# A minibinder against a carboxymuconolactone decarboxylase family protein

A tryptophan lies on one helix of the target site, with arginines and glutamates along the same helix and an acidic stretch of chain nearby. The target is a carboxymuconolactone decarboxylase family protein from Halobacteriales, and the binder is a 64-residue helical miniprotein. Every structure and outcome here is computed, and none rests on a binding measurement.

Target sequence: MVRVPYVDPESFAGDPDLLETSMDEADLPEEYRDGFGTGTRHVHRAVGNNPGALRAFRESIRGFWEESGLTDREREMTILAAARATDARYEWHQHVRHALSVGLTPEEIRAVGRGEYDGFPEAEAALLAYVAGTAGGSVDDGTFDRFAERFDRETVVGTTMLAGSYAGLARALDAMGVEPEESFVGWELEGL

Starting binder: RHYEQVEPYFEEFKALLAAEGRVFSIRDSKAFRAFLIRRAREDGFSDEVIARLAEVSRWFLYPI

A model of the two together, with the target as the first chain:
């Protein structure tokens, strides 16, 4: 159960547009469309109890998405692997949809959820292993070197910051007891 | 909310990309904001409203 109120968008003290995000179902395979589109999110409504923190959070995520150096596919792989490594049910629920919308297959998403990276092309397997270590709190030299020899330094740093910020978010959402949205498509992390 | 005013421009932008055989990527976000500003001005919105729509578009594309 959530430990802070979900702020009411109609009486929010900050900028109410910061409570919303989009989801374009046109990019989802038809069988995964459930009408869950643009609207508010529990994560934003919980963090919005501090409007300045909400703005800072949204700015940092925007920056890391734009500047990661990753493709959309690699970004969603990163977020899913970070969610698995932190047991972050909320993030997993949100990013299964995003992963499907950028073209990850159900089989690929499930493999990430199981921590089974060997079936991915080598650069992607290296990325997933690195992200799992980063979000899980331990990266050995071999895991770093495997990743860093396949991606340029700008992307190595961008990926690290992206994975780390989702790991930090996972801990914050768990501490505040932020609940998944009512709508979910795909496969529960727990069952994988 | 201002998201409802941004969304039609985003659909329009995606259609232009599709005509070029492209799919929207987050790397197109700055180009979309420039497009939004131009199109909203053409549609007769005031500079104040356009600035607000451009600001909203910064969050529109960035889910959790």
């Amino acid at each position: 159960m959530v430990r802070v109120p979900y702020v009411d968008p109609e009486s929010f003290a900050g900028d109410p547009d910061l409570l919303e995000t989009s989801m374009d179902e046109a990019d989802l395979p038809e069988e995964y469309r459930d009408g869950f589109g643009t609207g508010t999110r529990h994560v934003h409504r919980a963090v919005g109890n501090n409007p300045g923190a909400l703005r800072a959070f949204r700015e940092s995520i925007r920056g890391f998405w734009e500047e990661s150096g990753l493709t959309d596919r690699e970004r969603e792989m990163t977020i899913l692997a970070a969610a698995r490594a932190t047991d972050a049910r909320y993030e997993w629920h949100q990013h299964v949809r995003h992963a499907l919308s950028v073209g990850l297959t159900p089989e690929e998403i499930r493999a990430v959820g199981r921590g089974e990276y060997d079936g991915f092309p080598e650069a992607e397997a290296a990325l997933l292993a690195y992200v799992a270590g980063t979000a899980g709190g331990s990266v050995d030299d071999g895991t770093f070197d495997r990743f860093a020899e396949r991606f340029d330094r700008e992307t190595v740093v961008g990926t690290t910051m992206l994975a780390g910020s989702y790991a930090g978010l996972a801990r914050a959402l768990d501490a505040m007891g932020v609940e998944p949205e009512e709508s979910f498509v795909g496969w529960e992390l727990e069952g994988l | 909310r201002h998201y409802e005013q941004v969304e039609p421009y985003f659909e329009e932008f995606k259609a232009l990309l599709a005509a070029e055989g492209r799919v929207f990527s987050i790397r197109d976000s700055k180009a979309f904001r420039a497009f939004l500003i131009r199109r909203a001005r053409e549609d007769g919105f005031s500079d104040e409203v356009i600035a607000r729509l451009a600001e909203v578009s910064r969050w529109f594309l960035y889910p959790i």

Each mutant is made from, and compared with, the best binder so far, called the working design.

## 1. Trp59 to Arg

Binder Trp59, in the third helix, packs against target Leu18, Arg58 and Glu59, and its backbone hydrogen-bonds to that arginine.

The mutant is a poorer predicted binder and is set aside. It has no reliable pose, so new contacts cannot be read. A positive charge may be unwelcome so near target Arg55, Arg58 and Arg62.

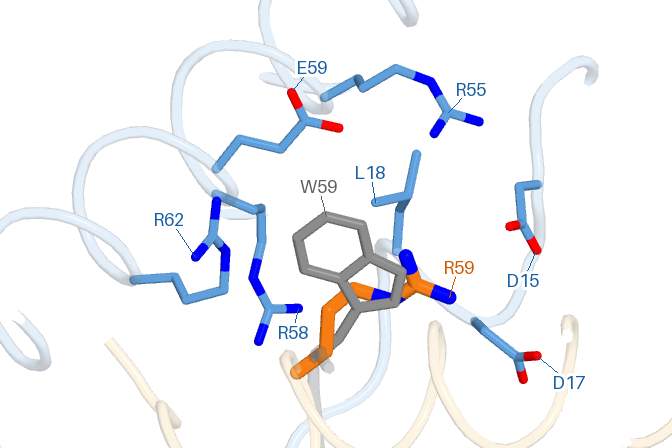
Binder Trp59 to Arg near target Leu18, Arg58 and Glu59, with the old side chain gray, the new one orange and target residues blue. Only one of the repeated predictions is pictured each time, with dashes for its possible hydrogen bonds; the text goes by what most predictions agree on, which may be fewer bonds.

## 2. Ile64 to Lys

Ile64, the binder's last residue, rests against target Val43, Phe57, Tyr90, Gln94 and Leu169, with a backbone hydrogen bond to His95.

The modelled interface deteriorates, and Ile64 stays. Again the binder cannot be placed with confidence. This largely nonpolar pocket probably cannot repay the cost of stripping water from a charged amine.

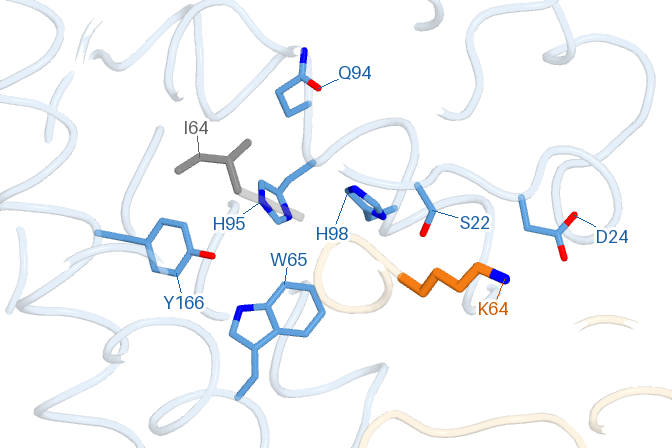
Binder Ile64 to Lys, laid onto the earlier pose, near target Trp65, Gln94, His95 and Tyr166.

## 3. Tyr3 to Ala and Trp59 to His

Binder Tyr3, in the first helix, lies against target Asp17, Glu20, Thr21 and Thr38 and hydrogen-bonds to the Glu20 backbone. Binder Trp59 covers target Leu18, Arg58 and Glu59.

This mutant is expected to be a weaker binder and is dropped. Its pose is uncertain. Both side chains shrink, which may cost packing, but their effects cannot be separated.

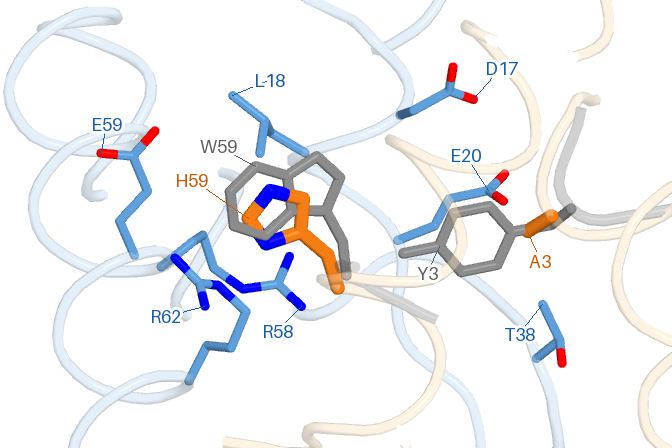
Binder Tyr3 to Ala and Trp59 to His, with target Asp17, Leu18, Glu20, Thr38 and Arg58.

## 4. Glu11 to Arg and Trp59 to Tyr

Binder Glu11, in the first helix, sits near the like charge of target Asp24. Binder Trp59 still lies on target Leu18, Arg58 and Glu59.

The modelled interface improves, and both mutations enter the working design. Arg11 only grazes Asp24, but removes a likely repulsion. Tyr59 keeps the packing and adds hydrogen bonds to target Arg55 and Glu59. Elsewhere, binder Lys14 gains a salt bridge to target Asp27, while binder Lys30 loses one to Glu67. This mutant alone cannot apportion the credit.

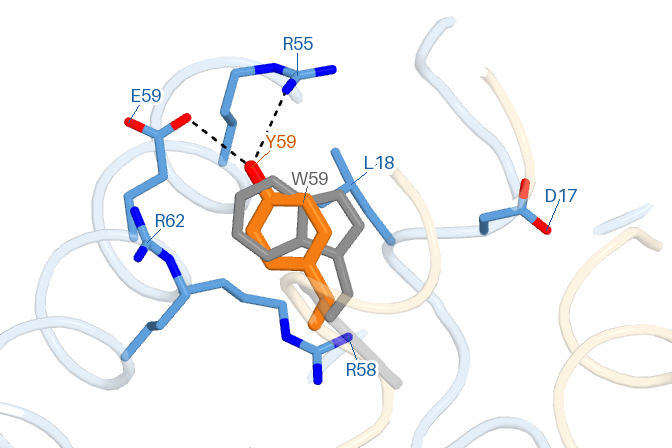
Binder Trp59 to Tyr, with target Leu18, Arg55, Arg58 and Glu59.

## 5. Ile64 to Leu

Binder Ile64 now touches target Val43, His44, Phe57, Ile61 and Leu169.

The result is a better predicted binder, so leucine is carried forward. It trades contact with Leu169 for target Arg58 and keeps the other partners, including the backbone bond to His95. Leucine is similarly nonpolar but branches one carbon farther out, which may suit the pocket's shape.

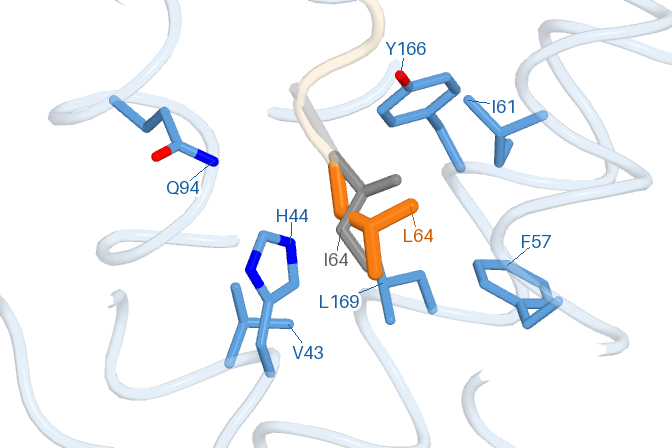
Binder Ile64 to Leu among target Val43, His44, Phe57, Ile61 and Leu169.

## 6. Phe60 to His

Phe60, in the binder's final loop, leans on target Ser22 and bonds to it through the backbone.

With histidine, the modelled interface deteriorates, and phenylalanine is retained. His60 makes the same contacts, though binder Pro63 leaves target Thr21. The contacts do not clearly explain the result; a more polar ring may be costlier to shield from water.

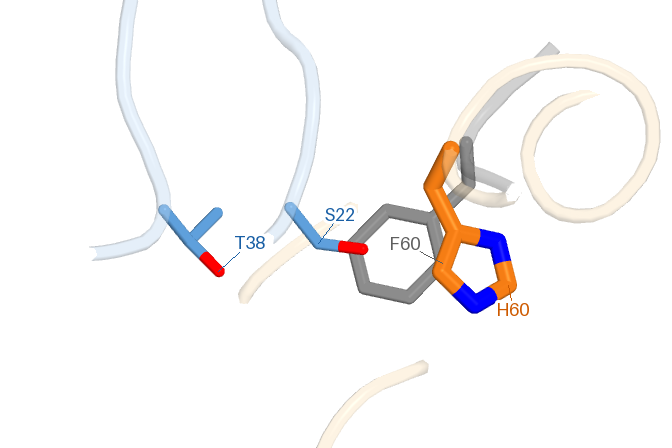
Binder Phe60 to His, with target Ser22 and Thr38.

## 7. Ser25 to Glu

Binder Ser25, in the loop before the second helix, hydrogen-bonds to target Asp72.

Predicted binding is essentially unchanged, and serine stays. Glu25 gives up the hydrogen bond and packs against Asp72 despite their like charges. Added contact may offset the repulsion, or the position may matter little.

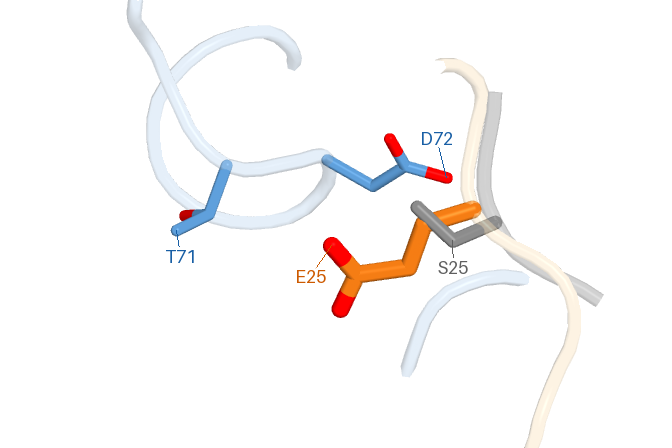
Binder Ser25 to Glu beside target Thr71 and Asp72.

## 8. Tyr59 to Thr

Binder Tyr59 packs against target Leu18, Arg58 and Glu59 and hydrogen-bonds to the glutamate.

The modelled interface holds about level, and the working design keeps tyrosine. Thr59 retains only the packing and backbone bond with target Arg58. A large ring therefore seems dispensable here, which hints that Arg11 supplied much of the gain in mutant 4.

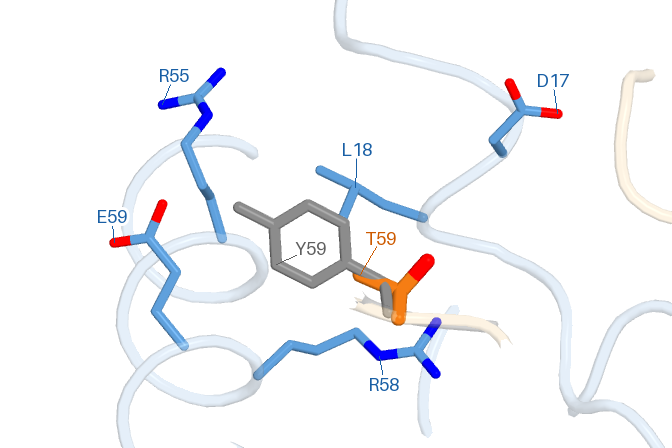
Binder Tyr59 to Thr, with target Leu18, Arg55, Arg58 and Glu59.

## 9. Arg11 to Gln

In the current working design, binder Arg11 forms a salt bridge with target Asp24.

The mutant is expected to be a much weaker binder, so arginine remains. Gln11 still hydrogen-bonds to Asp24, but binder Glu7, Phe60 and Pro63 lose contacts with target Thr38, Ser22 and Thr21, respectively. With glutamate and glutamine both found in poorer designs, positive charge is the likely requirement.

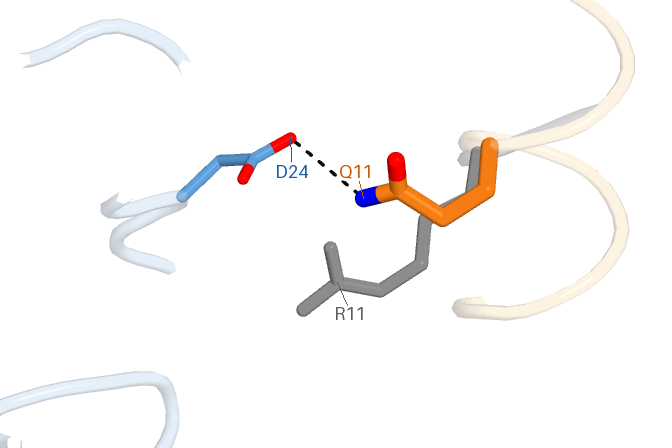
Binder Arg11 to Gln opposite target Asp24.

## 10. Lys14 to Arg

Binder Lys14, one helical turn beyond Arg11, forms salt bridges with target Asp24 and Asp27.

The exchange gives a poorer predicted binder and is not kept. Arg14 preserves both bridges and adds packing on Asp24. However, binder Arg1 loses its bridge to target Glu20, and binder Leu64 leaves target Arg58. The bulkier guanidinium group may shift the fit.

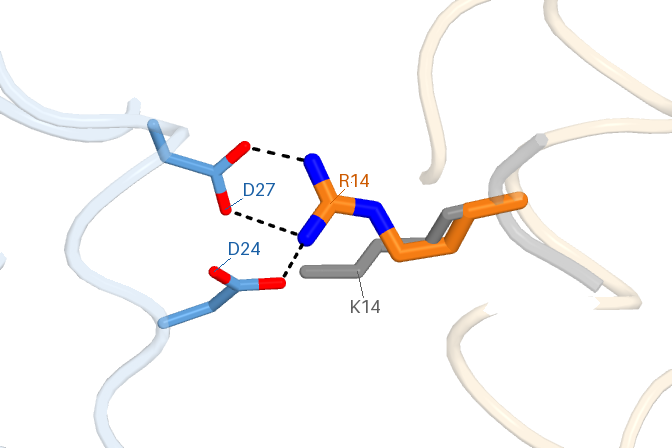
Binder Lys14 to Arg, with target Asp24 and Asp27.

## 11. Glu7 to Met

Binder Glu7, in the first helix, touches and hydrogen-bonds to target Thr38.

The modelled interface improves, and methionine joins the working design. Met7 packs on target Asp24 instead, as binder Arg11 now does too, and binder Tyr3 gains packing on target Asp17 and Ser22. A few contacts lapse, including the bridge from binder Arg1 to target Glu20. Removing a negative charge near this acidic stretch plausibly outweighs those losses.

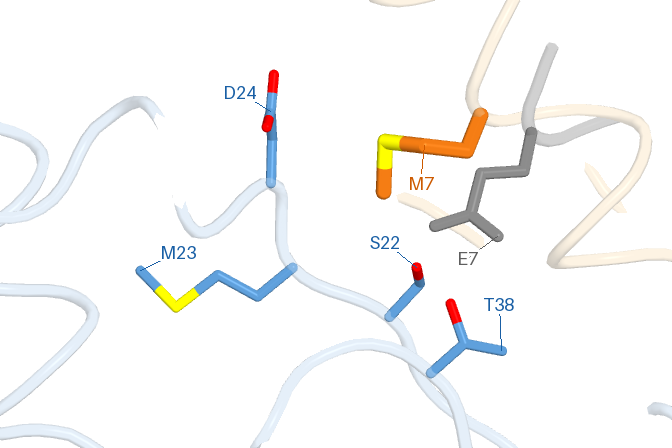
Binder Glu7 to Met, with target Ser22, Met23, Asp24 and Thr38.

## 12. Phe24 to Tyr

Binder Phe24, in the loop after the first helix, makes only glancing contact with target Asp72.

The mutant is neither a better nor a poorer predicted binder, and Phe24 stays. Tyr24 is just as remote, so its hydroxyl probably has little to engage. Other contacts rearrange, with binder Ser25 releasing target Asp72 and binder Ser29 bonding to Glu66.

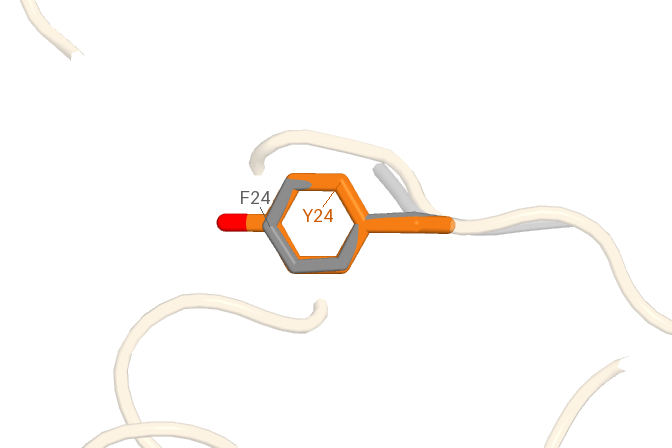
Binder Phe24 to Tyr, with no target residue near enough to be drawn.

## 13. Arg58 to Glu and Leu61 to Tyr

The binder's own Arg58, in the third helix, forms a salt bridge with target Glu59 and packs against the like-charged target Arg62. Binder Leu61, in the final loop, scarcely reaches target Trp65.

Together the mutations make a poorer predicted binder, and neither is adopted. Glu58 exchanges the bridge to Glu59 for one to Arg62, while Tyr61 stays marginal. Binder Glu55 also comes near target Asp15, a possible repulsion. Neither mutation can be blamed alone, but relieving one like-charge pair need not improve the whole interface.

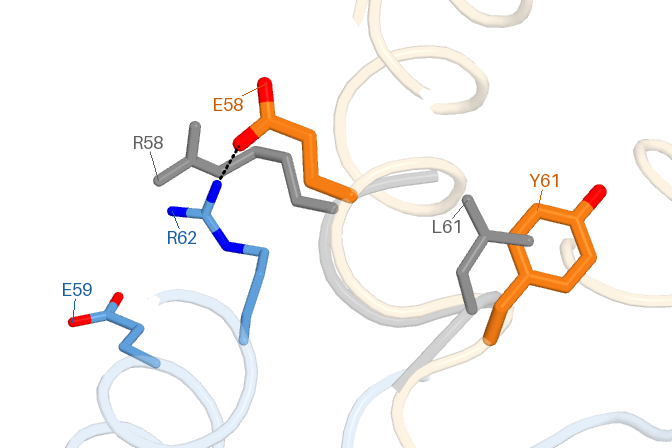
Binder Arg58 to Glu and Leu61 to Tyr, with target Glu59 and Arg62.

## 14. Lys14 to Arg

The mutation is now made with Met7 present. Binder Lys14 still bridges target Asp24 and Asp27.

Once more the mutant is expected to be a weaker binder, and lysine stays. Arg14 keeps both bridges and nothing is lost elsewhere, so the contacts offer no explanation. The losses seen in mutant 10 are therefore unlikely to be the whole cause.

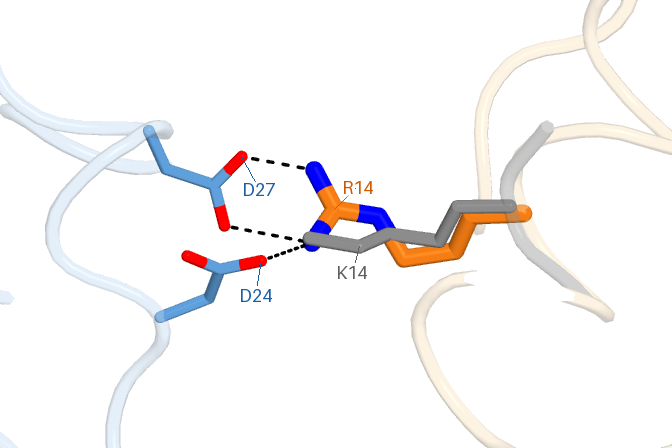
Binder Lys14 to Arg in the Met7 design, with target Asp24 and Asp27.

## 15. Tyr3 to His

Binder Tyr3 packs against target Asp17, Glu20, Thr21, Ser22 and Thr38 and hydrogen-bonds to the backbones of Asp17 and Glu20.

The mutant is expected to be a stronger binder and becomes the working design. His3 keeps most of the packing and the Asp17 bond, loses the Glu20 bond and hydrogen-bonds to Ser22. Binder His2 gains a backbone bond to target Asp17. A compact polar ring may fit this polar stretch more closely.

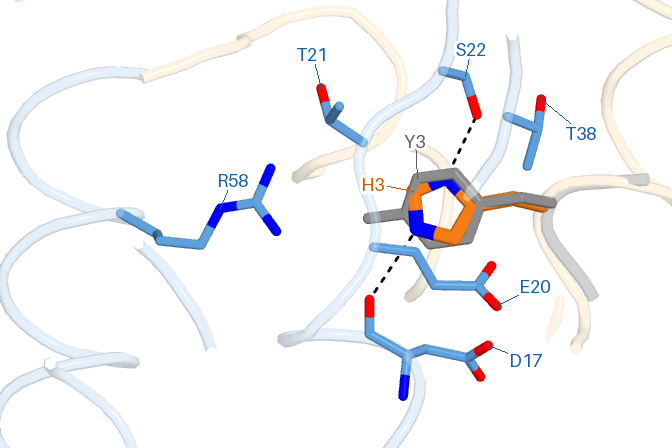
Binder Tyr3 to His, with target Asp17, Glu20, Thr21, Ser22 and Thr38.

## What the target favors

Mutant 15 is the best overall, a far better predicted binder than the start, with a confidently modelled interface. It carries Tyr3 to His, Glu7 to Met, Glu11 to Arg, Trp59 to Tyr and Ile64 to Leu.

Final binder: RHHEQVMPYFREFKALLAAEGRVFSIRDSKAFRAFLIRRAREDGFSDEVIARLAEVSRYFLYPL

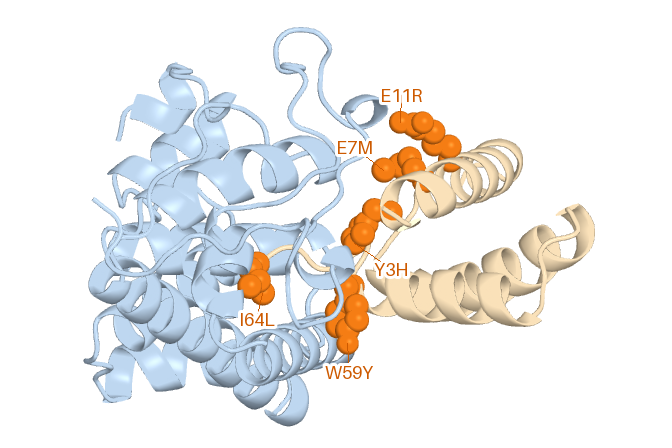
The final complex, with the target pale blue, the binder pale orange and side chains that differ from the start as orange spheres.

Along the binder's first helix, the predictions favor Arg11 and Lys14 facing target Asp24 and Asp27, uncharged Met7 beside them, and a small polar ring at position 3. At the other end, they favor phenylalanine at 60 and a nonpolar residue at 64, with leucine the best tried. Position 59 accepts neutral side chains as different as tyrosine and threonine, and positions 24 and 25 tolerate the changes tried. Binder Ile26, Tyr62 and Pro63 surround target Trp65, but their preferences are untested.

The predictions argue against glutamate at 7, loss of positive charge at 11, arginine at 14 or 59, histidine at 60 and lysine in the pocket that holds residue 64.